A helical minibinder against an F420-dependent oxidoreductase

A surface that mixes aromatic rings with charged side chains poses a double problem: a binder must cover the nonpolar patches without leaving polar groups stranded. Here that surface belonged to a TIGR03667 family PPOX class F420-dependent oxidoreductase from the Terrabacteria group, and the binder had 94 residues. All structures and outcomes were computed, and none was confirmed by experiment.

Target sequence: MKAAAIELTPKIERHLDNDVVIWMATVGAGRPHAVPVWFWWDGSSFLIYSIPGQKVRDIESNPKVQLHLNTDRGGDFVVRFEGEAEILRGHPLANKVPKYMAKYRERVRGYGWTPKVFAEQYHVAIRVRPTRVRS

Starting binder: GEEAVLARAEAGLSPANQEIYRELRELVRAVIASLPDDERSRRARRNLRFLLRNGRPGDVLFLALNVLEPGDPYYPEAVRLYERHQEAEARERQ

Here is the predicted structure of the unmutated complex.
């Protein structure tokens, strides 16, 4: 699969590095769904760990997704990524991915979980390679 | 009991988040009652209760939005509360 290159501003890159959530929109059975997800941005793609559920079923039937960052108070910071989601079979669980865990360890602790318990529940690894950014 | 624990969690929050927390308590009670009786849902119930007792409205809302089906009647309310919480957090950082 050929990945398209996108160009990002330093501001967008800082948000990708630091924001807790991004909103993922999926489509299933003719209905769009949008949910907040945790993610790690590796410079070219999003790594997401999810529970099983509607978003995973949607992606299995239609891999086209949109991700959007939270806007600012005035609604003037609007950043959307278009791309395709891939469910990664055999990918290491979240607790084995140091960069992902470094970003979310404190929040996992706040759930009352160890990294292993979190990773076993949020065990569906999803990669999104954006092909367009709109800002 | 549990009411005392929840009262302590609420008291630790900013005034804006205290209001959100009160609405969230009712939403979580409804969500817990609406989930099916399977292992995934039992874990979600435990986690929602735990997060609520710790006074972290954003984490409770994040989990609720990920476990509710998009057509669930409580989903729009969960989104609305999440947005209010995000706004309240942004104001506190100014």
């Amino acid at each position: 699969m050929k990945a398209a290159a996108i160009e990002l501003t330093p501001k967008i890159e800082r948000h990708l590095d630091n924001d807790v959530v991004i909103w993922m929109a999926t489509v299933g059975a003719g209905r769009p769904h949008a949910v907040p997800v945790w993610f790690w941005w590796d410079g070219s793609s999003f790594l997401i760990y999810s529970i099983p559920g509607q978003k995973v079923r949607d992606i299995e039937s239609n891999p086209k997704v949109q991700l959007h960052l939270n806007t600012d108070r005035g609604g003037d910071f609007v950043v959307r990524f278009e791309g395709e989601a891939e469910i990664l079979r055999g990918h290491p669980l979240a607790n084995k991915v140091p960069k992902y865990m470094a970003k979310y360890r404190e929040r996992v602790r706040g759930y009352g979980w160890t990294p292993k318990v979190f990773a076993e529940q949020y065990h569906v690894a999803i990669r999104v390679r954006p092909t367009r950014v709109r800002s | 009991g549990e009411e005392a624990v929840l009262a302590r969690a609420e008291a630790g929050l900013s005034p804006a988040n205290q209001e959100i927390y009160r609405e969230l308590r009712e939403l979580v009670r409804a969500v817990i009652a609406s989930l099916p009786d399977d292992e995934r849902s039992r874990r979600a119930r435990r986690n929602l209760r735990f997060l609520l007792r710790n006074g972290r409205p954003g984490d409770v809302l994040f989990l609720a939005l990920n476990v509710l089906e998009p057509g669930d009647p409580y989903y729009p309310e969960a989104v609305r509360l999440y947005e209010r919480h995000q706004e309240a957090e942004a104001r506190e950082r100014q």

Round 1 made L51I/L63I, in binder helices 3 and 4. The starting design had no reliable placement on the target, so neither leucine had known partners. Introduced into this binder, the pair was a predicted setback for binding. The variant could not be placed either, leaving no contacts to explain the result.

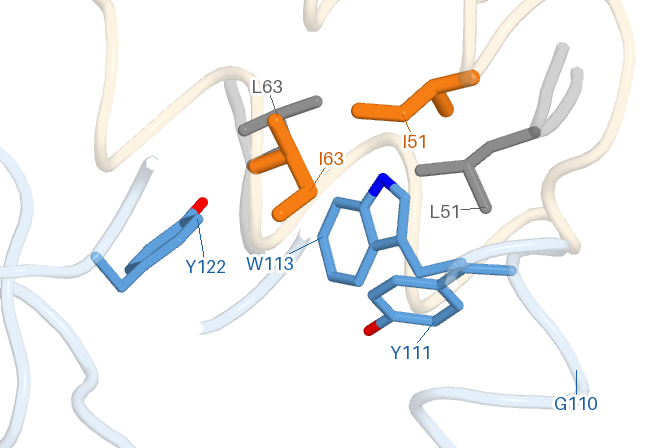
L51I/L63I with target Gly110, Tyr111, Trp113 and Tyr122, showing old side chains in gray, new ones in orange and target residues in blue. Throughout, dashed lines are the polar contacts of just the one model drawn; only those that persist from model to model count as bonds in the text.

Round 2 returned to the start with E69D/E83H, changing a loop glutamate and another in helix 5, both without assignable contacts. The short version: likely better binding, and this became the running best. Asp69 grazed target Gln54, and His83 packed against target Trp23. A ring probably suited the indole better than a carboxylate, although neither substitution was tested alone.

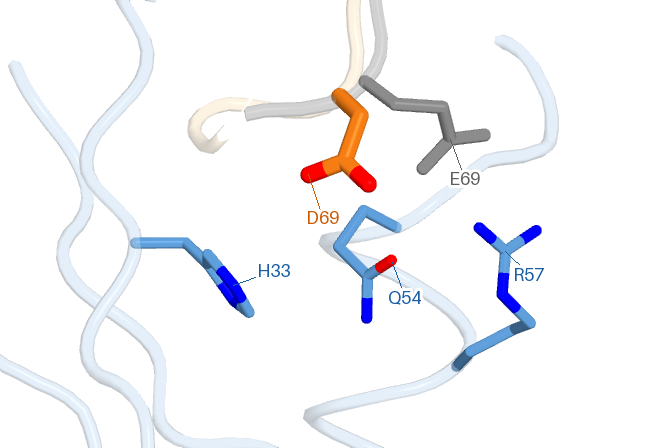
E69D with target His33, Gln54 and Arg57.

Round 3 tried N47A/Q86R/E87D. In helix 3, Asn47 had rested on target Trp113; in helix 5, Gln86 had brushed target Asn70 and Glu87 had no lasting partner. Given these substitutions, the variant was expected to far surpass the running best in binding, and it took over. Ala47 packed on target Tyr111 and Trp113. Arg86 lay against target Asn70 and hydrogen-bonded to the Thr71 backbone, while Asp87 grazed target Arg73. Binder Arg40 also gained hydrogen bonds to target Gln121 and His123. A small nonpolar side chain may have let helix 3 settle against the rings, while the long arginine reached a backbone acceptor.

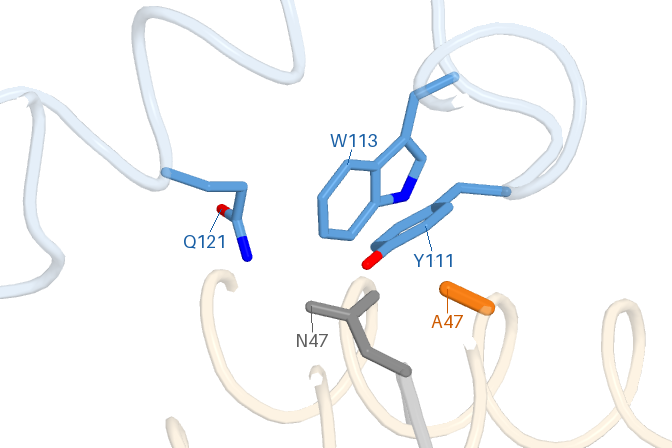
N47A with target Tyr111, Trp113 and Gln121.

Round 4 made R40Q/H83L. Arg40, in helix 3, had packed on target Pro52 and Gln121 besides making those hydrogen bonds, and His83 had leaned on target Trp23. The pair left a much weaker predicted binder and was dropped. Gln40 kept its hold on Gln121 but lost Pro52 and His123. Leu83 hardly reached Trp23, and binder Arg86 switched its hydrogen bond from target Thr71 to Asn70. Loosening of helix 5 was a plausible cause, though the substitutions could not be separated.

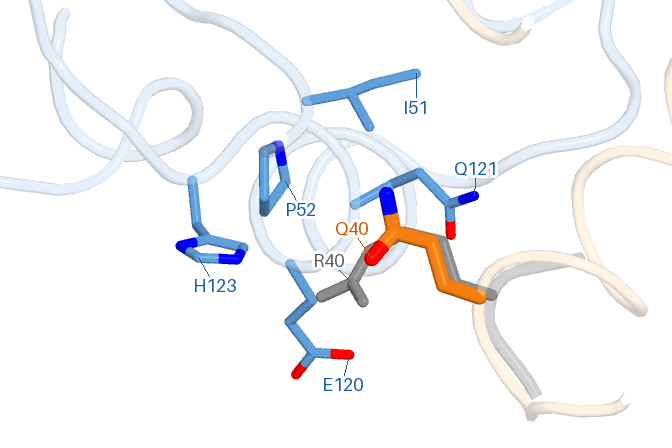
R40Q with target Ile51, Pro52, Glu120, Gln121 and His123.

Round 5 combined R40A/A44Q/F62G/V79I. Arg40 had the same partners, Ala44 had skimmed target Trp113 and Gln121, and Val79 had skimmed target Trp23. Phe62, in helix 4, had sat against target Val21, Pro36, Val37 and Trp38. In this binder, the set was a large predicted setback, with no dependable bound structure. Glycine removes the ring from that hydrophobic patch and also destabilizes helices, making F62G the leading suspect.

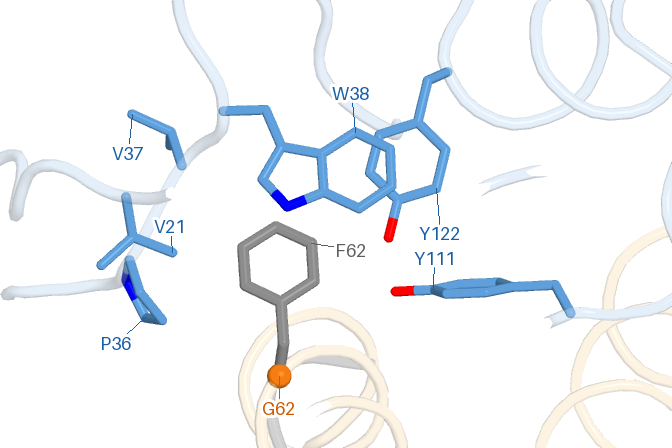
F62G, laid onto the earlier design's pose, with target Val21, Pro36, Val37, Trp38, Tyr111 and Tyr122.

Round 6 tested R40S/F62S/L63Q/Y82F. Alongside the contacts of Arg40 and Phe62, Leu63 had packed on target Tyr111, and Tyr82 in helix 5 had packed on target Trp23 while hydrogen-bonding to Asn70. In short, binding was likely much worse. The variant's position on the target was uncertain. Polar residues at 62 and 63 presumably covered the nonpolar surface poorly, and Phe82 lacked the hydroxyl for the Asn70 bond.

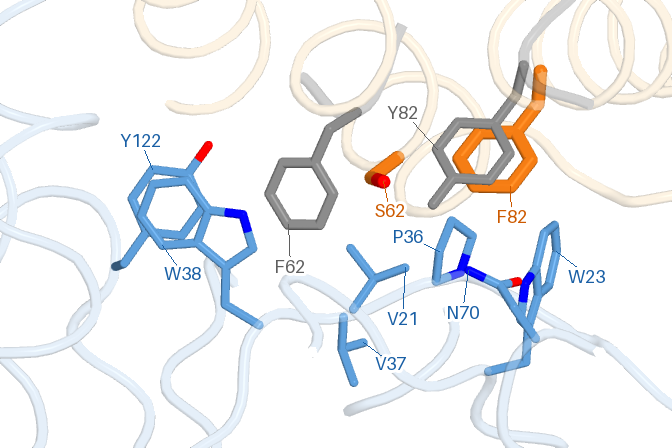
F62S/Y82F with target Val21, Trp23, Pro36, Val37, Trp38, Asn70 and Tyr122.

Round 7 introduced A44I/R56I/V67F/A90G. Ala44 had lightly touched target Trp113 and Gln121, Val67 in helix 4 target Ile51, and Ala90 in helix 5 target Arg73. Loop residue Arg56 had stood near the like charge of target Arg107. The variant was expected to fall far short of the running best in binding, and no clear pose emerged. Any relief of repulsion may have been outweighed by crowding at 44 and 67 or by glycine weakening the helix.

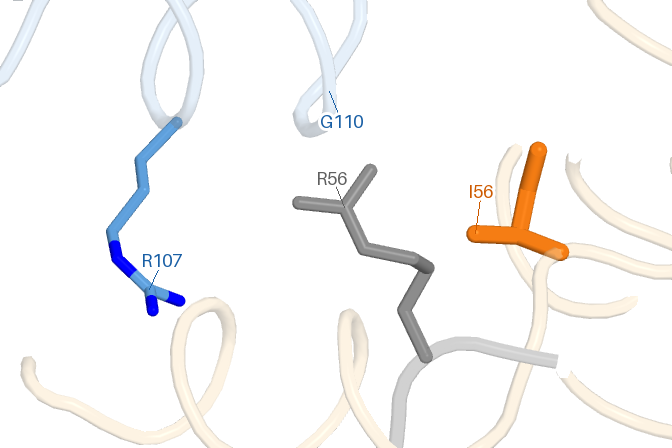
R56I, laid onto the earlier design's pose, with target Arg107 and Gly110.

Round 8 made A47Q/F62Y/L65F/A90V. Ala47 had lain against target Tyr111 and Trp113, Phe62 against the hydrophobic patch, Leu65 in helix 4 against target Pro36, and Ala90 at the edge of target Arg73. These substitutions left a far weaker predicted binder that could not be placed with confidence. Every side chain grew, so overfilling of snug sites was a reasonable explanation.

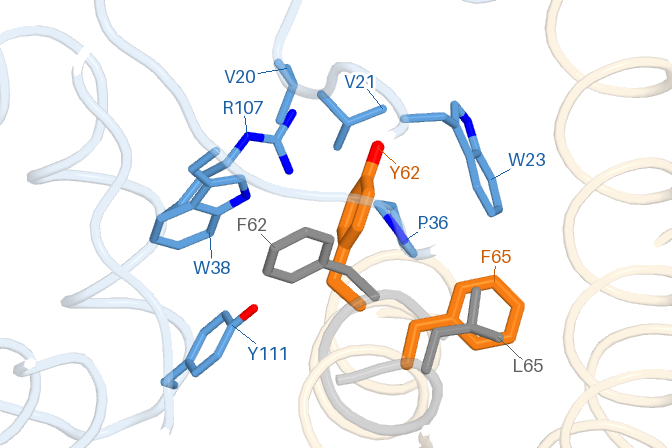
F62Y/L65F, laid onto the earlier design's pose, with target Val20, Val21, Trp23, Pro36, Trp38, Arg107 and Tyr111.

Round 9 tried R43Y/Y75F/R86L. Arg43, in helix 3, had packed on target Val117 and Gln121, hydrogen-bonded to Gln121 and formed a salt bridge with Glu120. Tyr75, in helix 5, had touched target Val35 and bonded to the Ala34 backbone, while Arg86 had engaged target Asn70 and Thr71. Introduced together, they were a predicted setback for binding. Tyr43 packed on target Trp113, Val117 and Gln121, Phe75 stayed on Val35, and Leu86 only brushed Asn70. The salt bridge and hydrogen bonds of the old residues disappeared, and packing apparently could not replace them.

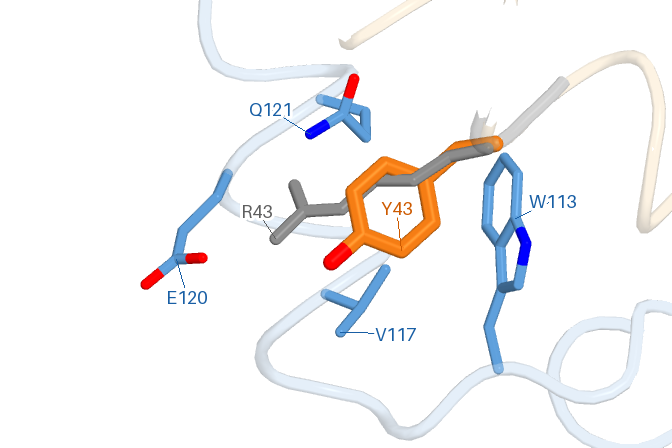
R43Y with target Trp113, Val117, Glu120 and Gln121.

Round 10 made V79I/D87N/A90R, all in helix 5. Val79 had grazed target Trp23, and Asp87 and Ala90 had grazed target Arg73. The short version: likely much worse binding. Ile79 packed more fully on Trp23, Asn87 had no steady partner, and Arg90 brushed target Asp72 and Arg73. Binder Asn66 also lost a hydrogen bond to target Tyr122. Removing an acid and adding a base beside Arg73 probably hurt electrostatically, although such light contacts did not fully explain the size of the loss.

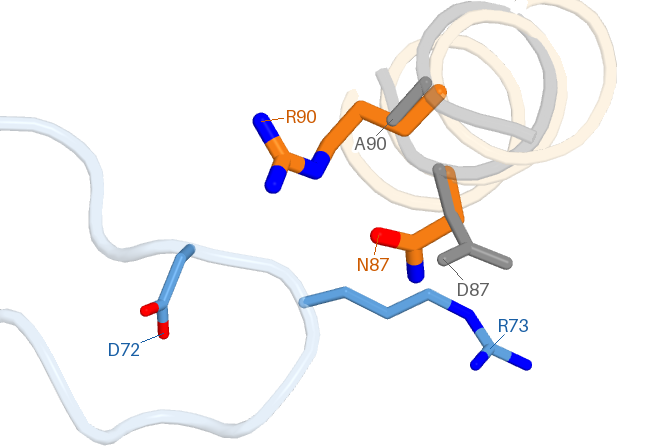
D87N/A90R with target Asp72 and Arg73.

Round 11 combined R40A/R46A/F50H/V60T. Arg40 had engaged target Pro52, Gln121 and His123, and Phe50 in helix 3 had covered target Gly110, Tyr111 and Gly112. Arg46 in helix 3 and Val60 in helix 4 had no persistent target contacts. The variant was expected to surpass the running best in binding, and replaced it. Ala40 retained a backbone hydrogen bond to Gln121, His50 packed on Tyr111 and Gly112, and Ala46 and Thr60 stayed clear of the target. Binder Arg43 gained packing and a backbone hydrogen bond with target Trp113, so helix 3 may have seated better. Arginine at 40 was evidently dispensable, which suggested that the other substitutions had driven the losses in rounds 4 to 6.

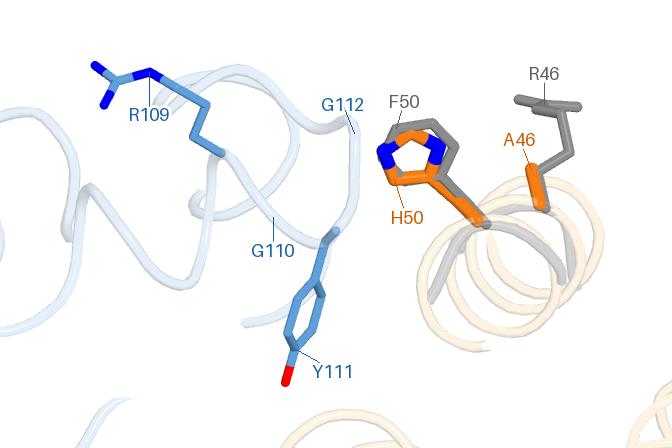
R46A/F50H with target Arg109, Gly110, Tyr111 and Gly112.

Round 12 tested L65F/N66Y/P70Q/R91D. Leu65 had packed on target Pro36. Its neighbor Asn66 had hydrogen-bonded to the Pro36 backbone and to target Tyr122, on which it also packed. Loop residue Pro70 had rested on target His33 and Gln54, and Arg91 in helix 5 on the like-charged target Arg73. The set left a much weaker predicted binder with no trustworthy pose. Adjacent new rings probably crowded Pro36, masking any benefit of an acid near Arg73.

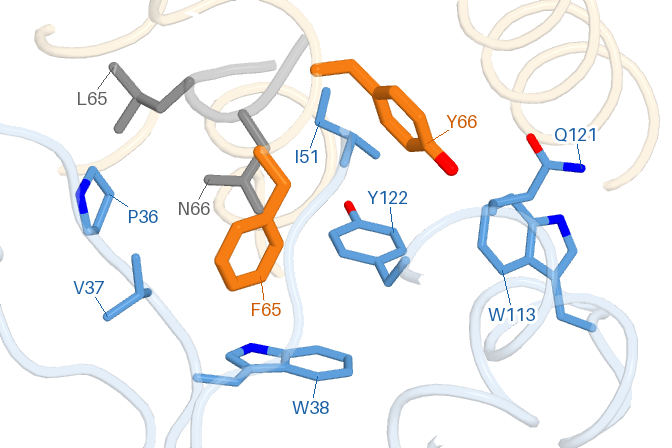
L65F/N66Y with target Pro36, Val37, Trp38, Ile51, Trp113, Gln121 and Tyr122.

Round 13 made R43F/A47M/P70L/R86N. Arg43 had engaged target Trp113, Val117, Glu120 and Gln121, and Ala47 target Tyr111 and Trp113. Pro70 had touched target His33 and Gln54, and Arg86 target Asn70 and Thr71. Introduced into this binder, the combination was a major predicted setback, and its placement was unresolved. Phenylalanine cannot form the Glu120 salt bridge, asparagine was probably too short for Thr71, and methionine may have been too bulky at 47.

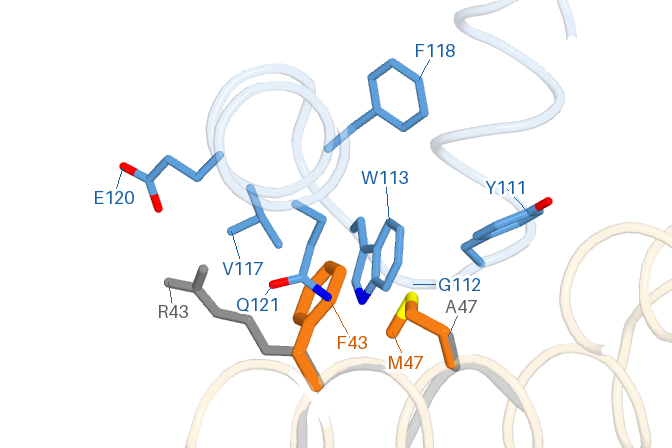
R43F/A47M, laid onto the earlier design's pose, with target Tyr111, Gly112, Trp113, Val117, Phe118, Glu120 and Gln121.

Round 14 tried L63I/R91F. Leu63 had packed on target Tyr111, and Arg91 on target Arg73. In brief, there was likely no change in binding, and the running best stayed. Ile63 kept Tyr111, while Phe91 scarcely touched Arg73. Binder Ala47 lost target Tyr111, and binder Asn66 lost target Tyr122, perhaps offsetting reduced charge repulsion. This apparent tolerance of Ile63 pointed to L51I as the cost in round 1, although the backgrounds differed.

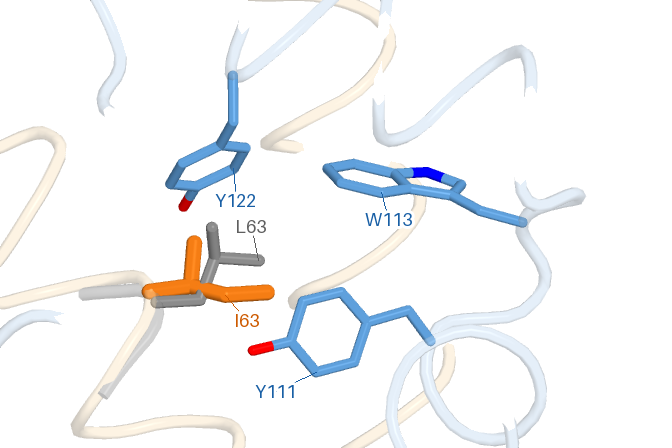
L63I with target Tyr111, Trp113 and Tyr122.

Round 15 made A47L/L65P. Ala47 had fitted against target Tyr111 and Trp113, and Leu65 against target Pro36. Given this pair, the variant was expected to bind far less well than the running best, and it had no credible pose. Proline likely disrupted helix 4, so the harm from a larger residue at 47 remained uncertain.

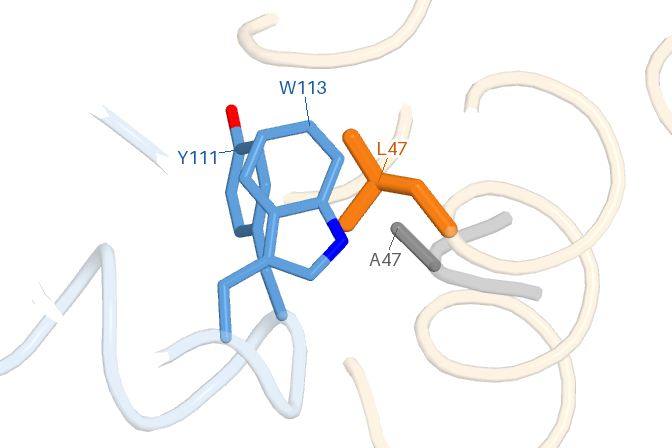
A47L, laid onto the earlier design's pose, with target Tyr111 and Trp113.

Round 16 tested A40E/A44M/L65T. Ala40 had made its backbone bond with target Gln121, Ala44 had skimmed target Trp113 and Gln121, and Leu65 had packed on target Pro36. The substitutions left a considerably weaker predicted binder. Glu40 only grazed Gln121, and Thr65 still touched Pro36. Met44 packed on Trp113 and Gln121, but binder Arg43 lost target Trp113 and Val117, suggesting that the methionine had displaced a more useful neighbor.

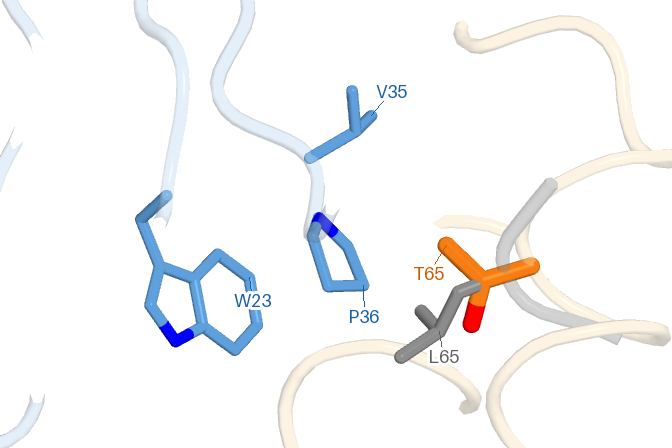
L65T with target Trp23, Val35 and Pro36.

The best design overall came from round 11 and carried R40A/R46A/N47A/F50H/V60T/E69D/E83H/Q86R/E87D. It was predicted to bind far better than the start, with a confidently modelled interface.

Final binder: GEEAVLARAEAGLSPANQEIYRELRELVRAVIASLPDDEASRRARAALRHLLRNGRPGDTLFLALNVLDPGDPYYPEAVRLYHRHRDAEARERQ

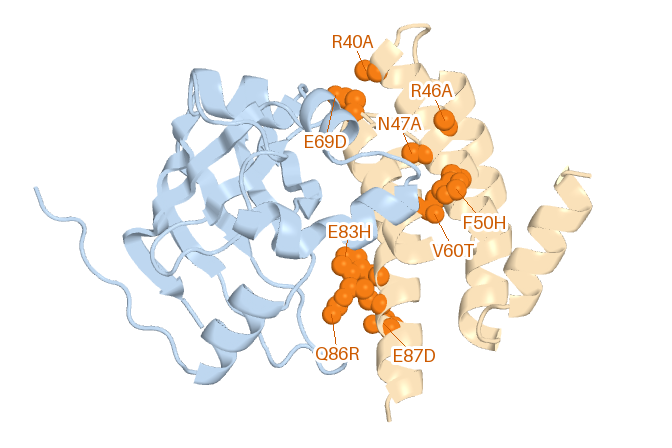
The final complex, with the target in pale blue, the binder in pale orange and side chains that differ from the start as orange spheres.

Because substitutions always came in groups, the preferences at individual positions remained inferences. On binder helix 3, the predictions favored Arg43 pairing with target Glu120 and lying along Trp113, small residues at 44 and 47, and His50 and Leu51 against target Tyr111. Alanine sufficed at 40, where the bond to target Gln121 ran through backbone.

On helix 4, they favored Phe62 on the target's Val21, Pro36, Val37 and Trp38 patch, leucine or isoleucine at 63, Leu65 on Pro36, and a compact polar Asn66 bonding to the Pro36 backbone. Binder Asp59, never varied, formed a salt bridge with target Arg107, and binder Pro70 rested on target His33 and Gln54. On helix 5, the favored residues were Tyr82 and His83 against target Trp23, with Tyr75, Tyr82 and Arg86 supplying hydrogen bonds to target Ala34, Asn70 and Thr71, respectively.

The predictions disfavored variants with added bulk at 44, 47 or 65, any tested replacement of Phe62, glycine or proline within helices, extra positive charge near target Arg73, or nonpolar residues in place of the arginines at 43 and 86.